# A nanobody against a helix-turn-helix protein

The target, a helix-turn-helix protein from Oxalobacteraceae, poses a problem of mixed chemistry. Its site combines alanines and leucines with charged side chains and exposed backbone, so a binder must cover nonpolar surface while finding partners for the polar groups it buries. All structures and binding effects described here are predictions from evaluating computer-built interfaces, not measurements.

Target sequence: MNAEHSIPSTHTTELARLVNCLDELAFAALAGVKLTTLEAWRKRGEGPEYVLLGRSYLYPIAAVQAYIDRRVRKRTSIRAKDQLL

Starting nanobody: EVQLVESGGGLVQPGGSLRLSCAASGSISNLIIMAWYRQAPGKGRELVAGIFSDGFTLYADSVKGRFTISRDNAKNTLYLQMNSLRPEDTAVYYCAFAEFDEDDNDVDYYWGQGTLVTVSS

Modelled complex:
């Protein structure tokens, strides 16, 4: 396992904010999930849209906002209305 | 060991206001975010608002313009000012703090017990 993208640096967090993004640690914390869960989400195409900029996963604030407002369930993506969004 | 205690809930009429507080006992060395979540009966827990350790804030669209999250840096106290309350805001409100756990290289969460907010005539 490569630890480079598992421990975001303070520099990475600051850069993410400058480009209107959250880094993966910030998004995981907001979403209430572990980093390992977030990695699994990315592999399955779940969770908000993101970009890989260099070695950093960045989550645009607009994508994070859309995720907050839809509240995607874990298993089968389901009717957004079941989550009362 | 960190414990969170919410306060400020209660019964209020539509259009009213409440201010929730969440006080932390203990120290958090690698704080990422402090946030308010809520859970209405029969529904899942949803994010209301979060404030990151650098001061950046995010809100659910349903509360934007009505709720304001803030913190007291000196006391590790989180606040939620709730204005223009609606019956749909009725829920148990929870505060949560998340920190980076260097031993596990992952996020750890601390949750309060919840405070009930009822918006009703």
């Amino acid at each position: 396992m490569n630890a480079e993208h598992s421990i975001p640096s303070t520099h990475t967090t600051e850069l993410a904010r400058l480009v209107n993004c959250l880094d993966e640690l910030a998004f995981a914390a907001l979403a209430g999930v572990k980093l390992t869960t977030l990695e699994a989400w990315r592999k399955r195409g779940e969770g908000p849209e993101y970009v890989l900029l260099g070695r950093s996963y960045l989550y645009p604030i607009a994508a994070v906002q859309a995720y907050i407002d839809r509240r995607v369930r874990k298993r089968t993506s389901i009717r957004a209305k079941d989550q009362l969004l | 060991e960190v414990q969170l205690v919410e306060s400020g809930g209660g019964l209020v009429q539509p259009g009213g206001s409440l201010r929730l507080s969440c006080a932390a006992s203990g120290s958090i060395s690698n704080l990422i975010i402090m946030a308010w979540y809520r859970q209405a009966p029969g529904k899942g827990r949803e994010l209301v608002a979060g404030i990151f350790s650098d001061g950046f804030t995010l809100y659910a669209d349903s509360v934007k313009g009505r709720f304001t999250i803030s913190r007291d840096n000196a006391k590790n106290t989180l606040y939620l000012q709730m204005n223009s309350l609606r019956p749909e805001d009725t829920a148990v409100y929870y505060c949560a703090f998340a920190e980076f756990d260097e031993d596990d290289n992952d996020v750890d969460y601390y949750w309060g017990q919840g405070t009930l907010v009822t918006v009703s005539s």

Numbering runs sequentially along each chain and follows no antibody scheme. Substitutions are always in the binder, and each round is made from, and compared with, the best design so far.

## The helical face and the CDR3 loop

Round 1 combines Ile32→Phe in CDR1 with Phe52→Tyr in CDR2. Ile32 rests on the target's Leu25 and Ala29, and Phe52 on its Leu22, Ala26 and Leu30. In a word, the predicted result is worse. Phe32 adds target Ala26, while Tyr52 reaches Arg17 and hydrogen-bonds to the Ala26 backbone but leaves both leucines. Binder Tyr109 also loses its bond to target Val33. The new polar contact may not repay these losses.

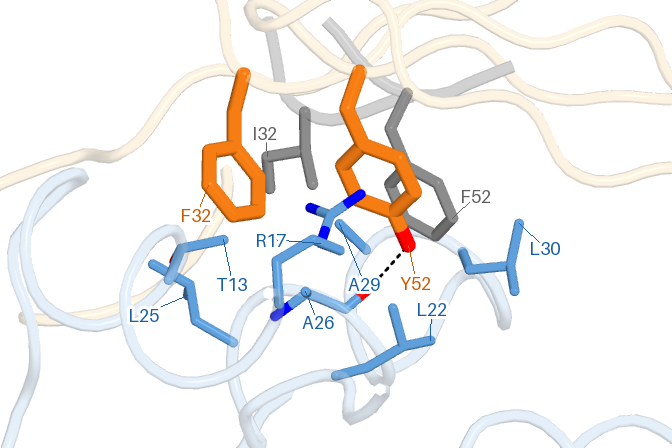
Phe52→Tyr and Ile32→Phe near target Leu22, Leu25, Ala26, Ala29 and Leu30, with old side chains gray, new ones orange and target residues blue. These views use one predicted model apiece and draw its polar contacts as dashes; the text counts only contacts that most of the models share.

Round 2 makes Glu99→Phe, at a CDR3 position with no steady target contact. The prediction is that this probably improves binding, and it is carried forward. Phe99 has no lasting contact either, so contacts do not explain the gain. Removing a charge from this acidic loop may favor its bound shape.

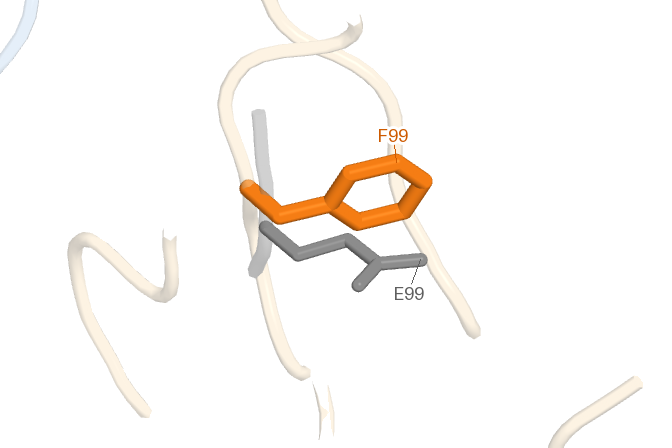
Glu99→Phe, with no target residue close enough to be drawn.

Round 3 makes Asp106→Gly in CDR3. The aspartate lies against target Lys34 and Leu35 and hydrogen-bonds to the Leu35 backbone. Predicted binding afterward is far weaker, and no reliable bound arrangement emerges. Glycine removes the bonding side chain and adds flexibility, either of which could unsettle the loop.

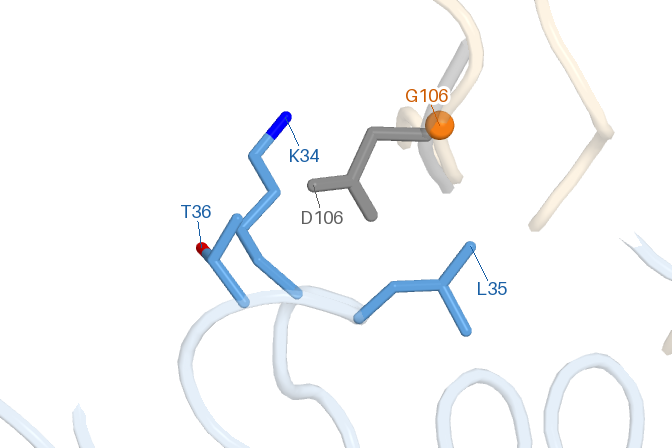
Asp106→Gly, laid onto the earlier design's pose, beside target Lys34, Leu35 and Thr36.

Round 4 joins Ile32→Tyr, Ile33→Val and Asp106→Glu. Ile32 touches target Leu25 and Ala29, its CDR1 neighbor Ile33 touches Ala29 and Leu30, and Asp106 holds Lys34 and Leu35. The model says the set greatly weakens the interface. Tyr32 adds target Ala26 and Val33 keeps the old contacts, but Glu106 retains only Lys34, and binder Val107 loses its backbone bond to that lysine. The longer acid is a likely, though not isolated, cause.

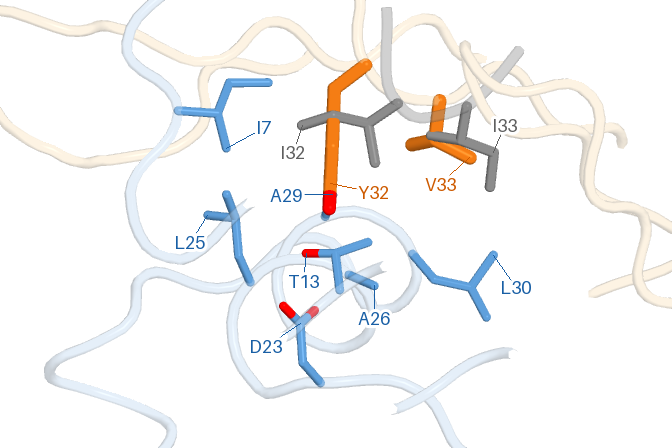
Ile32→Tyr and Ile33→Val near target Leu25, Ala26, Ala29 and Leu30.

Round 5 makes Phe100→Tyr, where the CDR3 ring leans on target Leu25. The predicted effect is best summed up as neutral, and the substitution is not kept. Tyrosine makes the same contact, and its hydroxyl appears to add nothing.

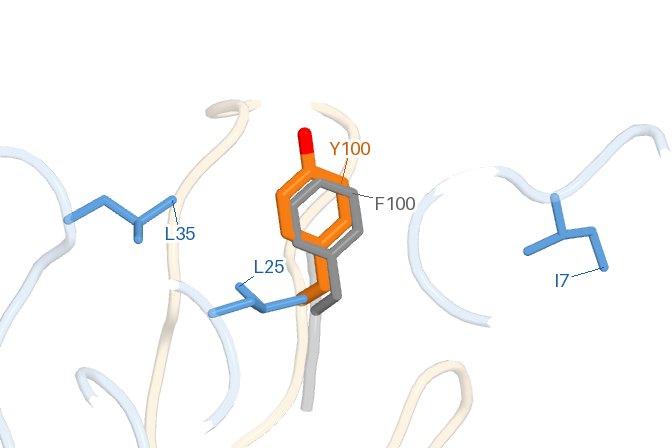
Phe100→Tyr near target Ile7, Leu25 and Leu35.

Round 6 pairs Phe100→Tyr, again at target Leu25, with Tyr109→His. Tyr109, also in CDR3, lies over target Ala29, Gly32 and Val33 and hydrogen-bonds to the backbone of Ala28 and Val33. By the calculation, the pair probably improves binding, and both are kept. Tyr100 stays on Leu25, while His109 covers Gly32 and Val33 and bonds to the Ala29 backbone. Since Tyr100 alone is neutral, histidine likely supplies the gain, perhaps because its smaller polar ring better fits the end of the target helix.

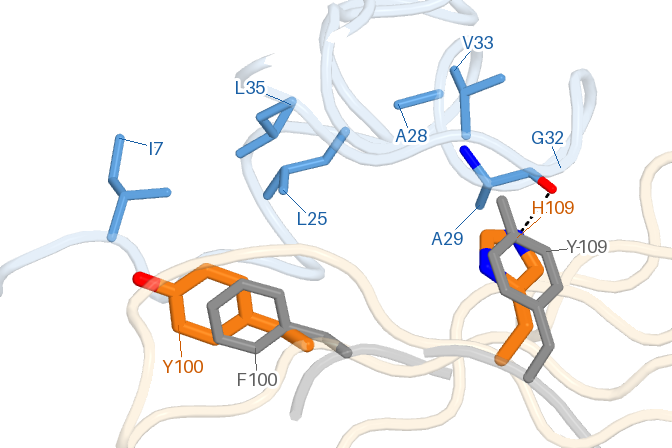
Tyr109→His and Phe100→Tyr near target Leu25, Ala28, Ala29, Gly32 and Val33.

## CDR2 and the contacts at Arg17 and Leu35

Round 7 makes Phe52→Thr. In the best design so far, this ring spans target Arg17, Leu22, Ala26 and Leu30. Modelled binding with threonine is weaker. Thr52 makes no steady contact, apparently being too short to reach the patch.

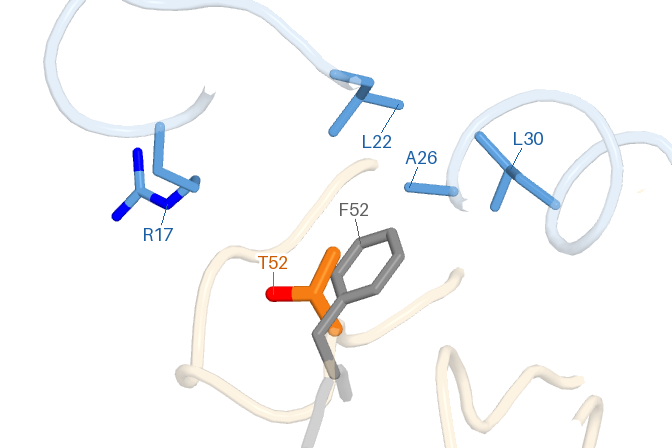
Phe52→Thr near target Arg17, Leu22, Ala26 and Leu30.

Round 8 makes Asp106→Leu, replacing the side chain that touches target Lys34 and bonds to the Leu35 backbone. The model indicates a much weaker interface and gives no trustworthy placement. Leucine resembles aspartate in shape but cannot accept a hydrogen bond, which suggests that filling the space is not enough.

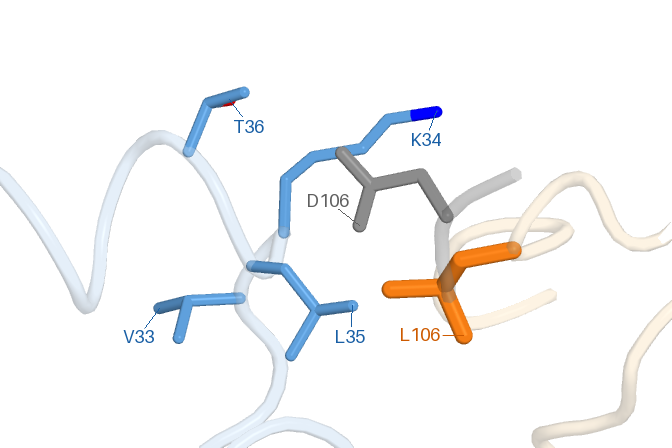
Asp106→Leu, laid onto the earlier design's pose, beside target Val33, Lys34, Leu35 and Thr36.

Round 9 combines Ile33→Asn, Asp54→His and Phe56→Ser. Ile33 covers target Ala29 and Leu30; in CDR2, Asp54 forms a salt bridge with target Arg17, and Phe56 lies against Arg17 and Ile61. The predicted verdict is far worse. Asn33 loses Leu30, His54 contacts Arg17 with a hydrogen bond in place of the salt bridge, and Ser56 only grazes it. Binder Phe52 also leaves the arginine. Lost charge pairing and lost nonpolar cover may both contribute.

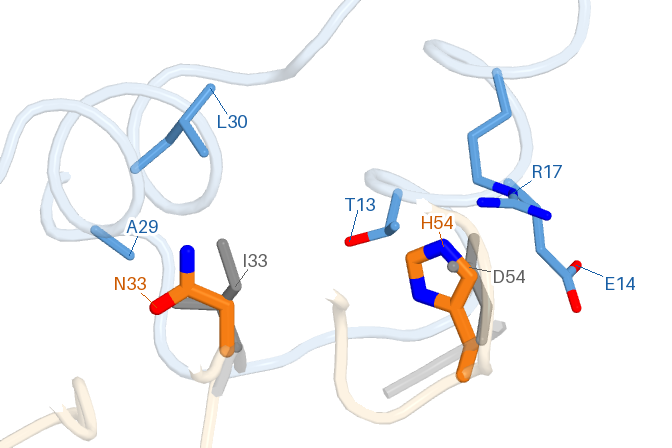
Ile33→Asn and Asp54→His near target Arg17, Ala29 and Leu30.

Round 10 makes Phe52→Val, Asp54→Leu and Asp106→Glu. The old residues respectively cover the target patch around Ala26, pair with Arg17 and bond to Leu35. According to the model, the combination probably impairs binding severely. The bound geometry is too uncertain to assign contacts or to blame any single substitution.

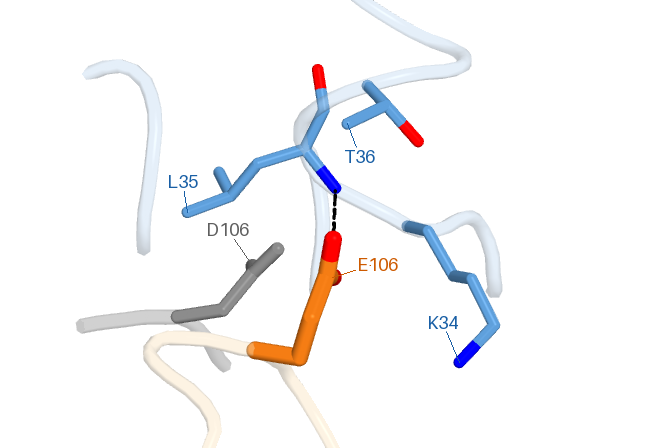
Asp106→Glu beside target Lys34, Leu35 and Thr36.

Round 11 makes Asp54→Met alone, at the salt bridge with target Arg17. Binding is computed to be weaker afterward. Met54 still lies against the arginine, though binder Phe52 no longer does. Nonpolar contact seems a poor exchange for a complementary charge.

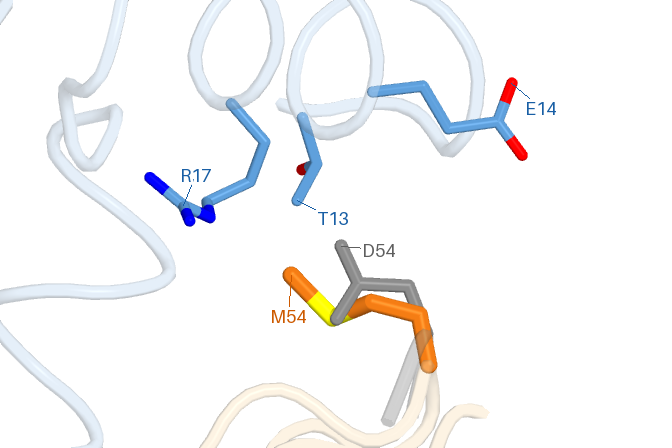
Asp54→Met near target Thr13, Glu14 and Arg17.

Round 12 makes Phe56→Pro, replacing the ring on target Arg17 and Ile61. The model says this weakens the interface. Pro56 scarcely reaches Arg17, and binder Lys64 loses its hydrogen bond to target Gln65. Proline's short reach and constrained backbone may both disturb CDR2.

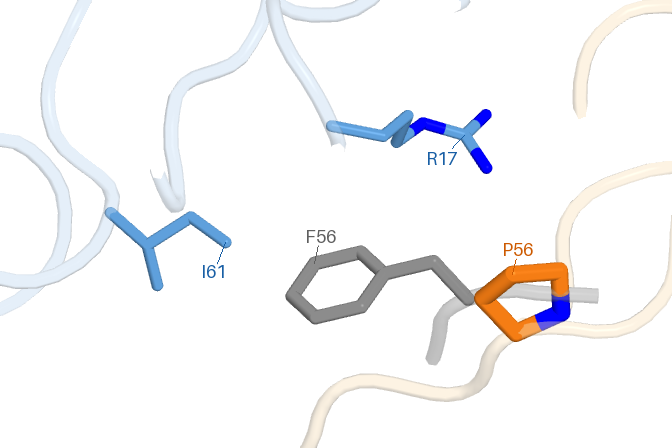
Phe56→Pro near target Arg17 and Ile61.

Round 13 pairs Leu58→Val with Asp106→Tyr. Leu58, in CDR2, only brushes target Leu30, Ile61, Val64 and Gln65, while Asp106 sits on Lys34 and Leu35. Put briefly, the prediction is far worse, with no dependable model of the complex. Losing the aspartate could suffice, as rounds 3 and 8 suggest, but valine's share is unknown.

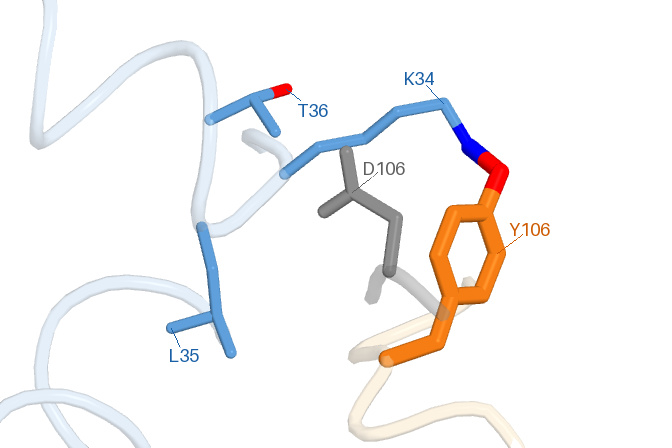
Asp106→Tyr beside target Lys34, Leu35 and Thr36.

## The surface around Ala29 and its flanks

Round 14 combines Ile33→Phe, Phe56→Leu and Asp104→Glu. Ile33 touches target Ala29 and Leu30, Phe56 touches Arg17 and Ile61, and Asp104 in CDR3 has no steady partner. The computed result is that they probably improve binding, and all three are carried forward. Phe33 keeps the same partners, Leu56 retains only Arg17, Glu104 stays free, and binder Leu58 now settles against target Ile68. The nonpolar side chains may fit together better, but no one substitution can be credited.

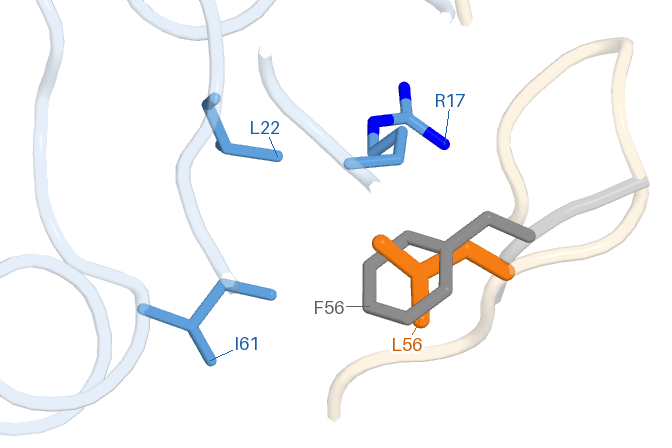
Phe56→Leu near target Arg17, Leu22 and Ile61.

Round 15 makes Leu58→Ser, Asp106→Val and Val107→Met. Leu58 rests on target Ile68 and Asp106 on Lys34 and Leu35, while Val107 covers Leu25 and Ala29 and bonds through its backbone to Lys34. Expected binding after these changes is far weaker, and the binder's position is unresolved. Removing the aspartate is again a plausible cause, though the other changes may add to it.

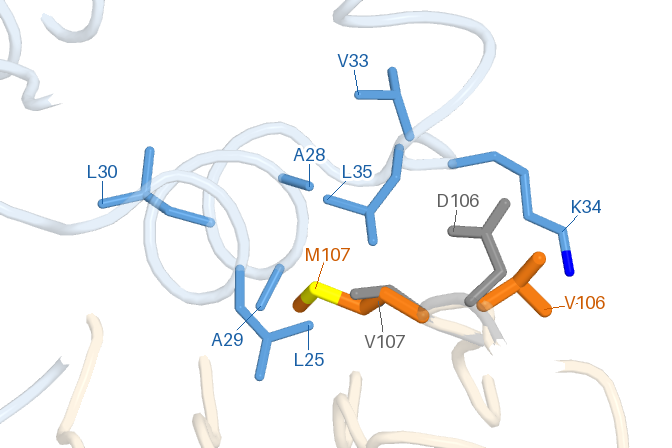
Val107→Met and Asp106→Val, laid onto the earlier design's pose, near target Leu25, Ala29, Lys34 and Leu35.

Round 16 makes Ala98→Glu, where a CDR3 methyl group meets target Ala29. The model reports a greatly weakened interface, with no credible bound structure. A larger, charged side chain probably finds neither room nor a partner on this nonpolar surface.

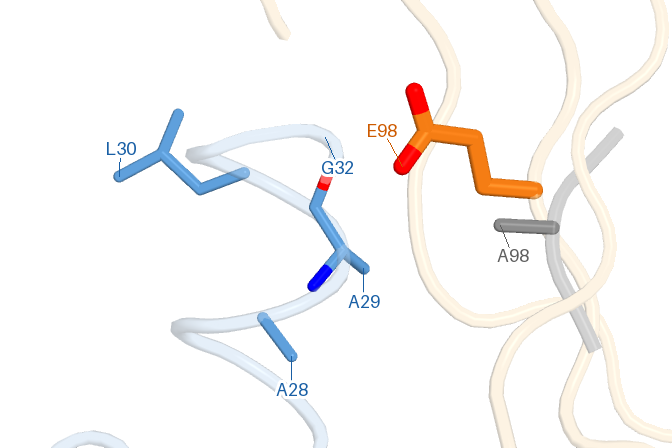
Ala98→Glu near target Ala28, Ala29, Leu30 and Gly32.

Round 17 pairs Phe33→Trp, over target Ala29 and Leu30, with Asp54→Gln, at the Arg17 salt bridge. One word covers the prediction: worse. Trp33 keeps both contacts, but Gln54 hardly meets the arginine. Binder Val107 gains target Leu35 and His109 gains Val33, while Tyr100 loses Pro8. The missing charge likely matters, and tryptophan's own effect remains open.

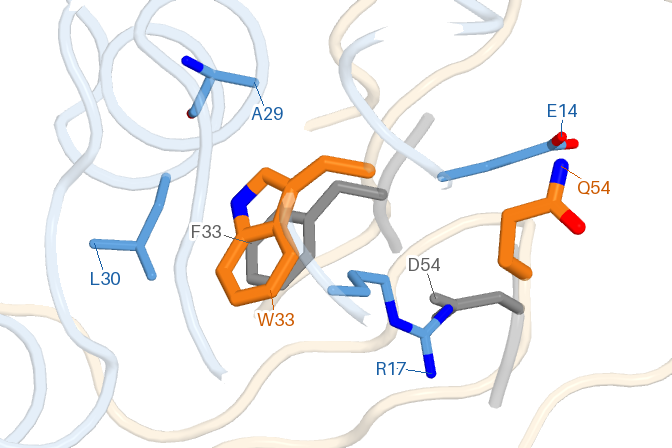
Phe33→Trp and Asp54→Gln near target Arg17, Ala29 and Leu30.

Round 18 combines Asp54→Trp with His109→Met. Asp54 pairs with target Arg17, and His109 touches Gly32 and bonds to the Ala29 backbone. On the computed evidence, the pair probably impairs binding. Trp54 lies on Arg17, which binder Leu56 leaves, and Met109 keeps only Gly32. New contacts from binder Glu46 to target Val72 and from Val107 to Ala28 apparently cannot offset the lost polar interactions.

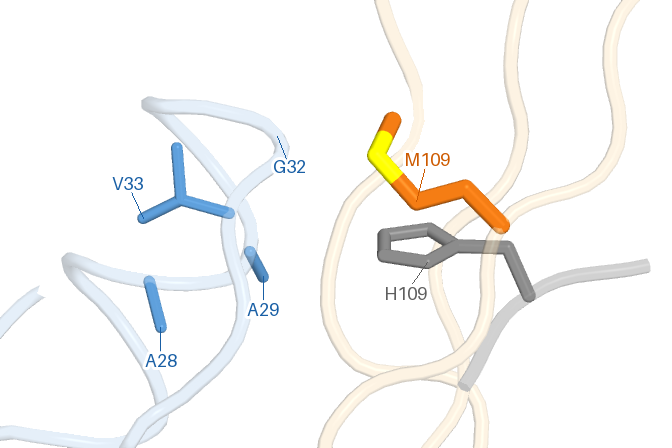
His109→Met near target Ala28, Ala29, Gly32 and Val33.

Round 19 makes Asp54→Gly, removing the carboxylate paired with target Arg17. Predicted binding is then far weaker. Gly54 makes only glancing contact with the arginine, and binder Leu58 loses target Ile68. Unlike methionine, glycine gives up packing as well as charge and may loosen CDR2, which could explain the larger loss.

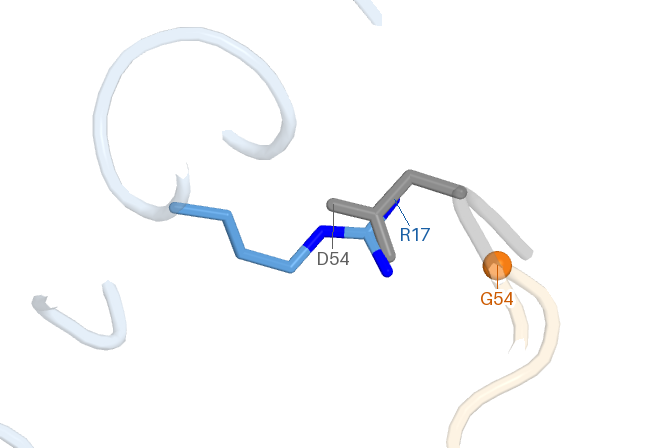
Asp54→Gly beside target Arg17.

## The complex as a whole

The best design overall comes from round 14 and carries Ile33→Phe, Phe56→Leu, Glu99→Phe, Phe100→Tyr, Asp104→Glu and Tyr109→His. It is predicted to bind far better than the start, with a confidently modelled interface.

Final sequence: EVQLVESGGGLVQPGGSLRLSCAASGSISNLIFMAWYRQAPGKGRELVAGIFSDGLTLYADSVKGRFTISRDNAKNTLYLQMNSLRPEDTAVYYCAFAFYDEDENDVDHYWGQGTLVTVSS

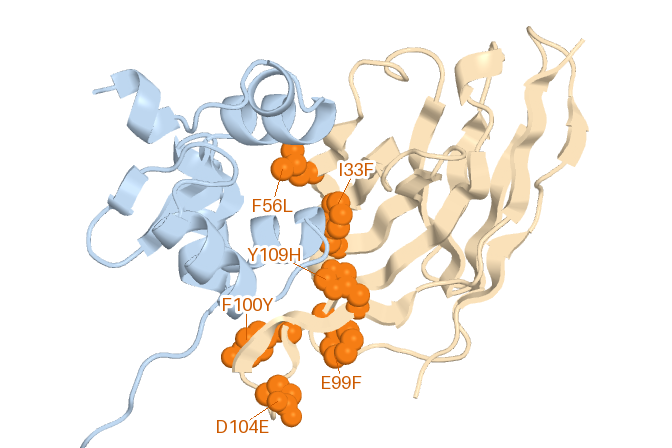
The final complex, with the target pale blue, the binder pale orange and side chains that differ from the start as orange spheres.

The predictions favor a nonpolar center flanked by precise polar contacts. The target's Leu22, Leu25, Ala26, Ala29 and Leu30 take hydrophobic cover from binder Ile32, Phe33, Phe52, Val107 and the ring at 100, with a small side chain at 98. On one flank, target Arg17 calls for Asp54, with a sizable nonpolar neighbor such as Leu56, while Leu58 reaches target Ile68. On the other, the target's Leu35 backbone calls for the short carboxylate of Asp106, and its Ala29 backbone suits His109. Phe99 is favored over glutamate despite making no steady contact.

The remaining contacts go untested by substitution. They include the salt bridge from binder Asp108 to target Lys34, and those of binder Tyr37, Leu47, Tyr59 and Asp61, the last of which sits near the like charge of target Asp69.

The predictions argue against replacing Asp106, even with glutamate, and against removing the charge at 54, shrinking Phe52, or placing proline at 56 or glutamate at 98.